The target was a predicted acetyltransferase from Clostridia, possibly a single domain of it: MLELIPRNPSYMKGYKEYCQEFWDNNITWFKPTNPINIDANWFERTADWYSKKEKGLIQGCAKSFHYWAVDDDKFIGEFQLRPELDDELMMGIGSVGYSVRVSEWGKGYGKEILKQGLEIAKEFHLERVLLTINDDNVVSSHICEMCGGRLMDKVTVETEDEGVHVKRRYWIYL

The starting design was an 81-residue minibinder: MTPAEAKEYIRARAPEFERELGVRFDVDLARLAQRAVTPEGNIKVFFRARADLLSRPGTVIVSFTVEQVGDEITVSAELAR

The site centred on a target helix carrying D87, E88 and M91 and a target strand running from T156 to T159. The binder's first strand paired with that strand through backbone hydrogen bonds, R35 to target E158 and V37 to target T156, while its Q34 and A36 rested against target M91. From the binder's second strand, F46 lay on the helix, and K44 and R48 formed salt bridges with target D87 and E88, respectively. The third strand reached a target loop at Q59.

All structures and binding outcomes here came from computation, and none was measured. Each step applied one or more swaps to the baseline, the best design up to that point.

## Step 1: positions 36, 38 and 61

The first swaps were A36->S + T38->D + I61->T. A36 sat against target M91, T38 grazed M91 and V155, and the I61 backbone hydrogen-bonded to target Q59. The variant ranked lower and was dropped. It could not be placed reliably on the target, so its contacts were unknown. Serine and aspartate may have been too polar beside the methionine, but no swap was tested separately.

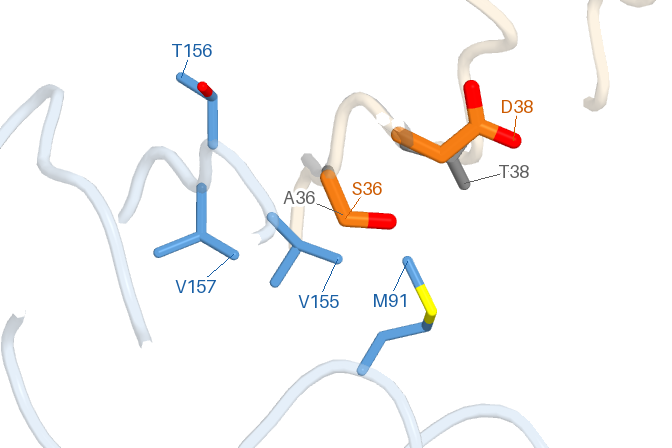
A36->S + T38->D laid onto the earlier pose, with old side chains in gray, new ones in orange, and target M91, V155, T156 and V157 in blue. Only one of the repeated predictions is pictured each time, with dashes for its possible hydrogen bonds; only those that persist from model to model count as bonds in the text.

## Step 2: positions 36 and 37

A36->Y + V37->A changed the alanine on target M91 and the valine whose backbone paired with target T156. Computed binding went down, with no dependable complex, and the baseline stayed. Alanine can make the same backbone bonds as valine but favors strands less, which may have loosened the pairing. The tyrosine's effect could not be separated.

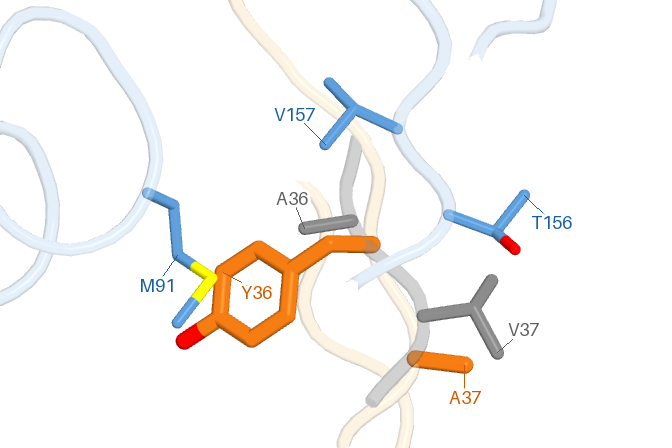
A36->Y + V37->A with target M91, T156 and V157.

## Step 3: positions 48, 80 and 81

Before R48->A + A80->V + R81->K, binder R48 and R81 formed salt bridges with target E88 and D86, and A80 brushed target Q59 and G60. The set was predicted to weaken binding and was discarded. Its placement was uncertain, but losing the positive charge opposite E88 was a plausible cause.

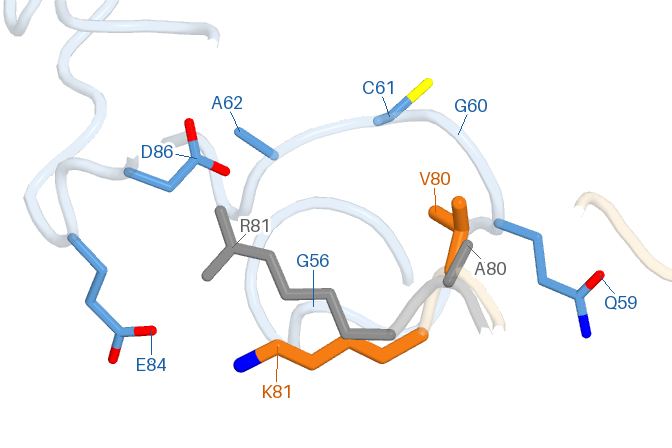
R81->K + A80->V with target G56, Q59, G60, C61, A62, E84 and D86.

## Step 4: positions 33, 35 and 36

A33->K + R35->Y + A36->E altered the first strand, where A33 lightly touched target E88 and T159, R35 paired with and leaned on E158, and A36 met M91. The modelled interaction got weaker, leaving the baseline unchanged. No clear binding geometry emerged. Removing an arginine and adding a glutamate may have suited this acidic surface poorly, despite the new lysine.

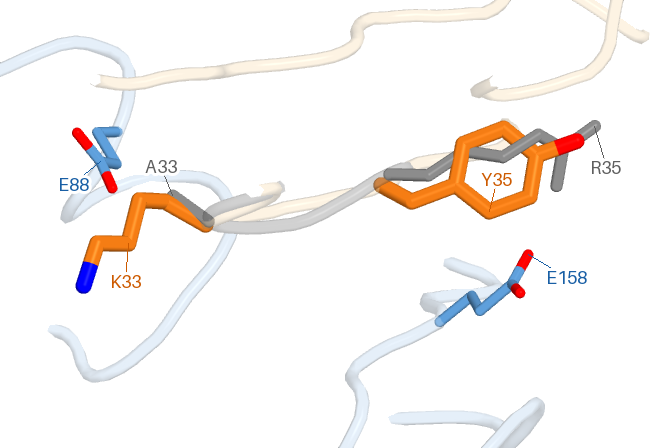
R35->Y + A33->K laid onto the earlier pose, beside target E88 and E158.

## Step 5: position 34

Q34->L replaced a glutamine that hydrogen-bonded to the backbone of target E88 and lay against M91. Computed binding went up, and this became the baseline. Leucine gave up the hydrogen bond, kept M91 and added target V157. Nonpolar packing between the target's helix and strand was apparently worth more than the polar bond, perhaps because burying a glutamine means stripping water from its amide.

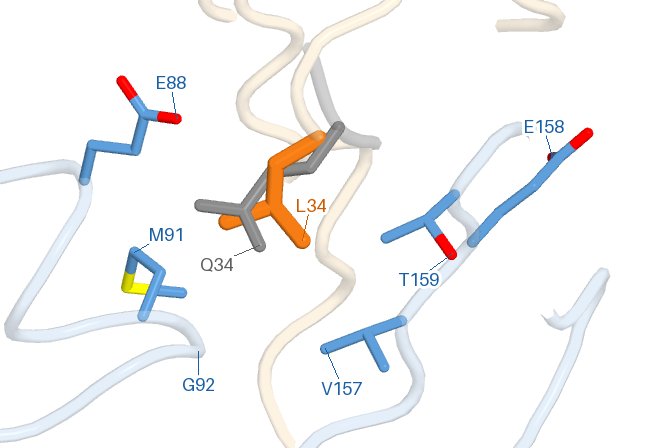
Q34->L with target E88, M91, G92 and V157 to T159.

## Step 6: positions 34, 36 and 48

L34->K + A36->Y + R48->Y changed the leucine on target M91 and V157, the alanine on M91 and the arginine bridging to E88. The variant ranked far lower and was set aside, with no reliable placement. Putting a charge into a nonpolar patch while removing a salt bridge was the likely cost.

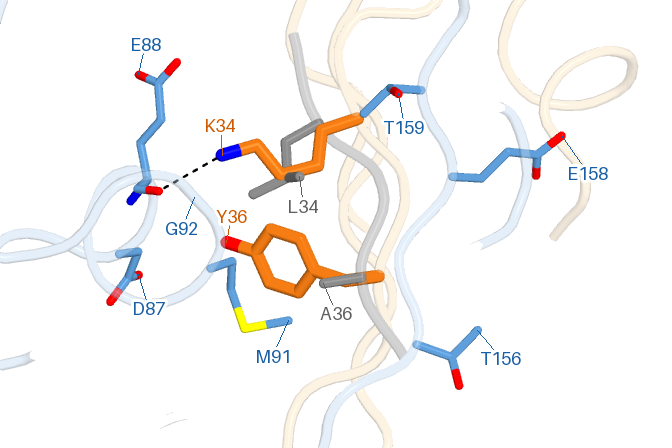
L34->K + A36->Y with target D87, E88, M91, G92, T156, E158 and T159.

## Step 7: positions 33, 34 and 35

Next came A33->R + L34->H + R35->Y. A33 skimmed target E88 and T159, L34 contacted M91 and V157, and R35 paired with the E158 backbone. Computed binding fell sharply, and the baseline held. The new contacts could not be resolved. Histidine's polar ring may have been a poor substitute for leucine, though R35->Y had now appeared in two lower-ranked sets.

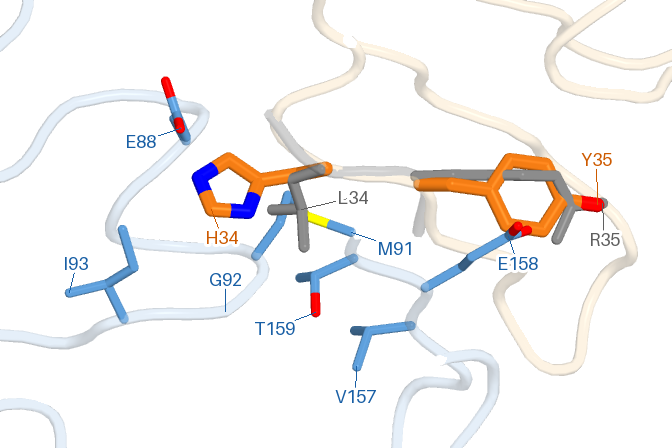
L34->H + R35->Y laid onto the earlier pose, with target E88, M91 to I93 and V157 to T159.

## Step 8: positions 20 and 36

E20->Q + A36->Y changed a helix residue with no lasting target contact and the alanine on target M91. The pair was predicted to strengthen binding and was carried forward.

Y36 still lay on M91, but contacts shifted elsewhere. Binder P3 now met target E158, and binder R31 rested on E160 and formed a salt bridge with D161. The backbone bond from V37 to target T156 was lost, as were the contacts of P39 with target D153 and K44 with target M91. The larger ring may have nudged the binder toward the acidic loop, although E20->Q could also have contributed. Unlike in steps 2 and 6, tyrosine here had L34, V37 and R48 all in place, so those earlier results had been no verdict on it alone.

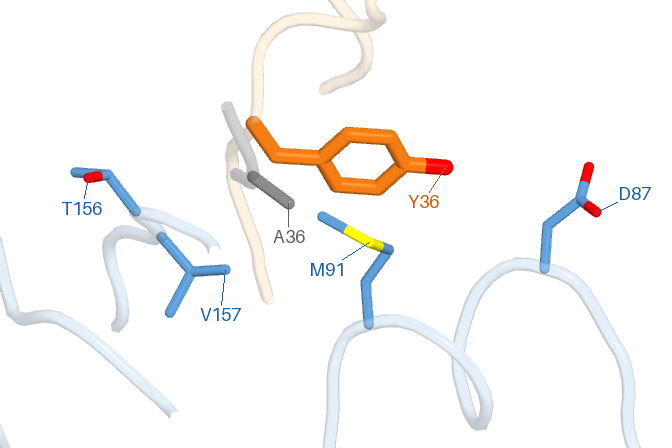
A36->Y with target D87, M91, T156 and V157.

## Step 9: positions 29, 49 and 79

In L29->K + A49->V + L79->P, only L79 had a consistent target partner, Q59. The variant ranked about the same and was not kept. Proline only grazed Q59, and K29 and V49 made no persistent contact, suggesting that leucine's packing on Q59 mattered little.

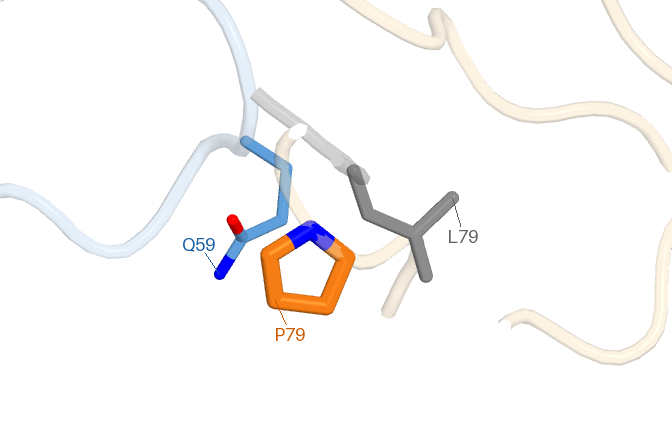
L79->P beside target Q59.

## Step 10: positions 34, 48 and 60

L34->I + R48->I + V60->T replaced the leucine on target E88, M91 and V157, the arginine paired with E88, and a valine touching Q59. The modelled interaction got much weaker, and the swaps were dropped. No trustworthy complex was obtained. The lost salt bridge was again a suspect, and isoleucine, which branches nearer the backbone, may not have fitted where leucine did.

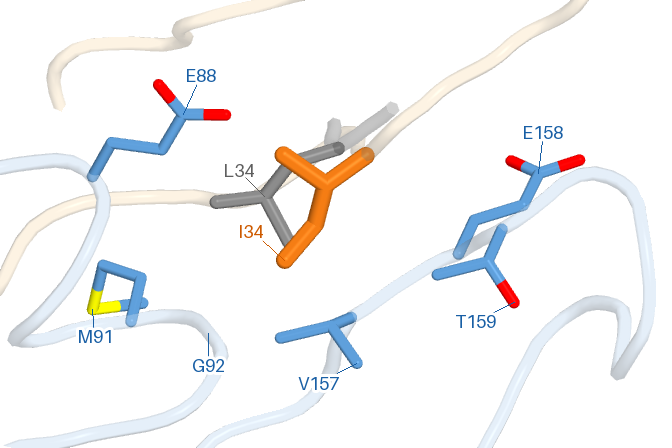
L34->I with target E88, M91, G92 and V157 to T159.

## Step 11: position 49

A49->V alone changed a second-strand residue with no regular target contact. Computed binding was essentially unchanged, and the baseline kept its alanine. Valine also stayed out of the interface, which probably explained the indifference.

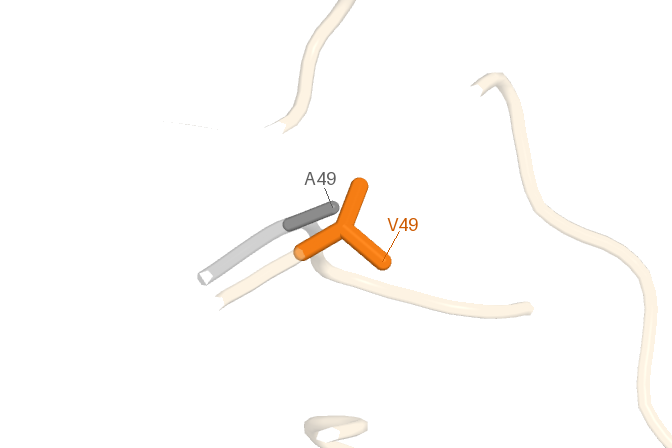
A49->V, with no target residue near enough to draw.

## Step 12: positions 34, 35 and 81

Before L34->M + R35->L + R81->Q, L34 sat among target E88, M91 and V157, R35 paired with and lay along E158, and R81 brushed the target loop around L57 and G60. The set was predicted to weaken binding greatly and was discarded. Its position on the target was unclear. Flexible methionine may have filled the patch less well, and losing two arginines probably reduced attraction to the acidic site.

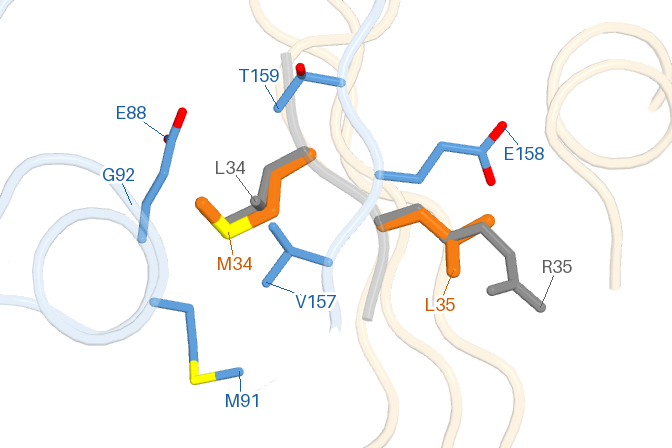
L34->M + R35->L laid onto the earlier pose, with target E88, M91, G92 and V157 to T159.

## Step 13: positions 32, 63 and 80

L32->Y + S63->N + A80->N changed a leucine that lay across target E158, T159 and E160 and hydrogen-bonded to E160 through its backbone. S63 skimmed target G60, and A80 contacted Q59. The variant ranked far lower, without a settled geometry, and was not kept. A bulky ring at 32 may have disturbed the backbone pairing, though the asparagines could have played a part.

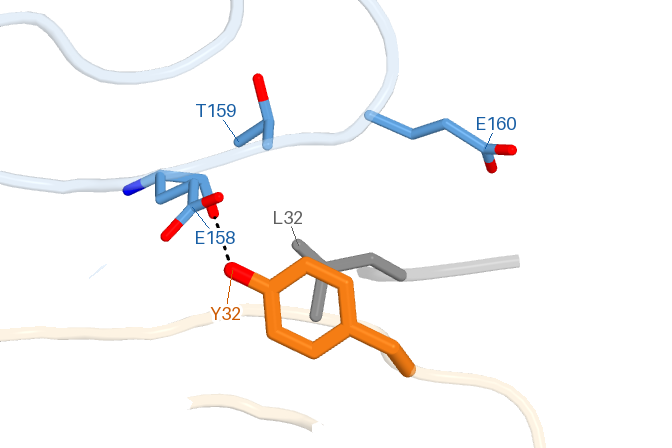
L32->Y with target E158, T159 and E160.

## Step 14: positions 39, 79 and 80

P39->Q + L79->P + A80->N changed a loop proline no longer in regular contact with the target and two residues resting on target Q59. The modelled interaction got stronger, giving a new baseline. Q39 found no lasting partner, and P79 and N80 only brushed Q59, so the contacts did not explain the gain.

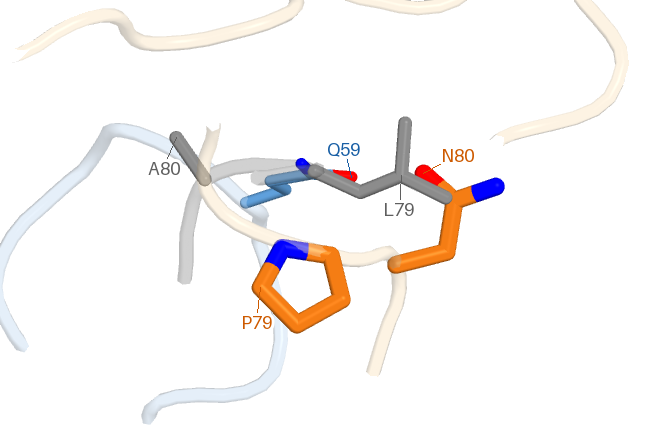
A80->N + L79->P beside target Q59, with the old binder laid onto the new pose.

## Step 15: positions 9, 49 and 67

Y9->H + A49->V + E67->D involved residues in the binder's first helix, second strand and third strand, none in sustained contact with the target. The variant ranked higher and was kept. The new residues also stayed off the interface, leaving the gain unexplained. Since A49->V had been neutral alone on an earlier baseline, the other swaps or the combination seemed the likelier source.

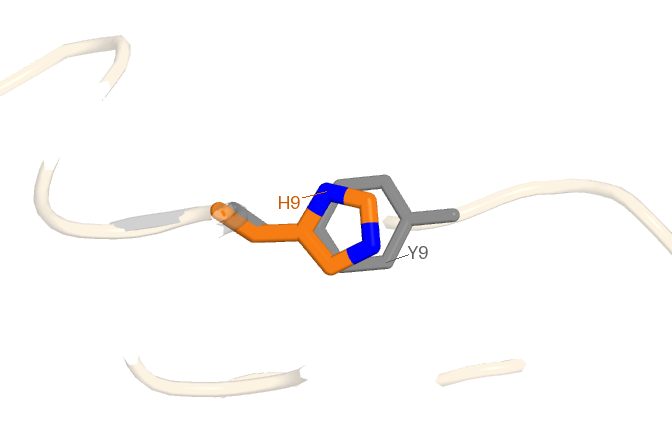
Y9->H, with no target residue near enough to draw.

## The resulting design

The best design overall came from step 15: MTPAEAKEHIRARAPEFERQLGVRFDVDLARLALRYVTQEGNIKVFFRVRADLLSRPGTVIVSFTVDQVGDEITVSAEPNR

It carried Y9->H + E20->Q + Q34->L + A36->Y + P39->Q + A49->V + E67->D + L79->P + A80->N and ranked far higher than the start, with a confidently predicted interface.

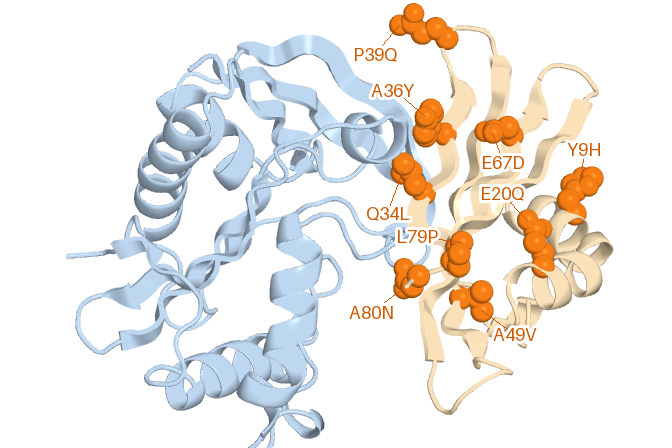
The final complex, with the target in pale blue, the binder in pale orange and side chains that differ from the start as orange spheres.

## What the predictions favored

The predictions favored a binder strand paired with the target's backbone, L32 with target E160 and R35 with target E158. The clearest side-chain preference was leucine at binder position 34, nestled against target E88, M91, G92 and V157, the only gain traced to a single swap. Beside it, Y36 offered an aromatic surface to M91, and F46 lay on E88.

Around this core, the favored design set arginines against target acids: R31 with D161, R35 along E158, and R48 with E88. R48 also hydrogen-bonded to the backbone of target G60, while binder N80 and R81 rested on target Q59 and L57.

Every set that replaced binder L32, L34, R35 or R48 lowered computed binding, even with isoleucine or methionine at 34, as did sets placing serine or glutamate at 36. Those swaps always came with others, so individual blame remained uncertain. On balance, the predictions favored preserving the strand pairing and the arginines, and avoiding charged or small polar side chains against target M91.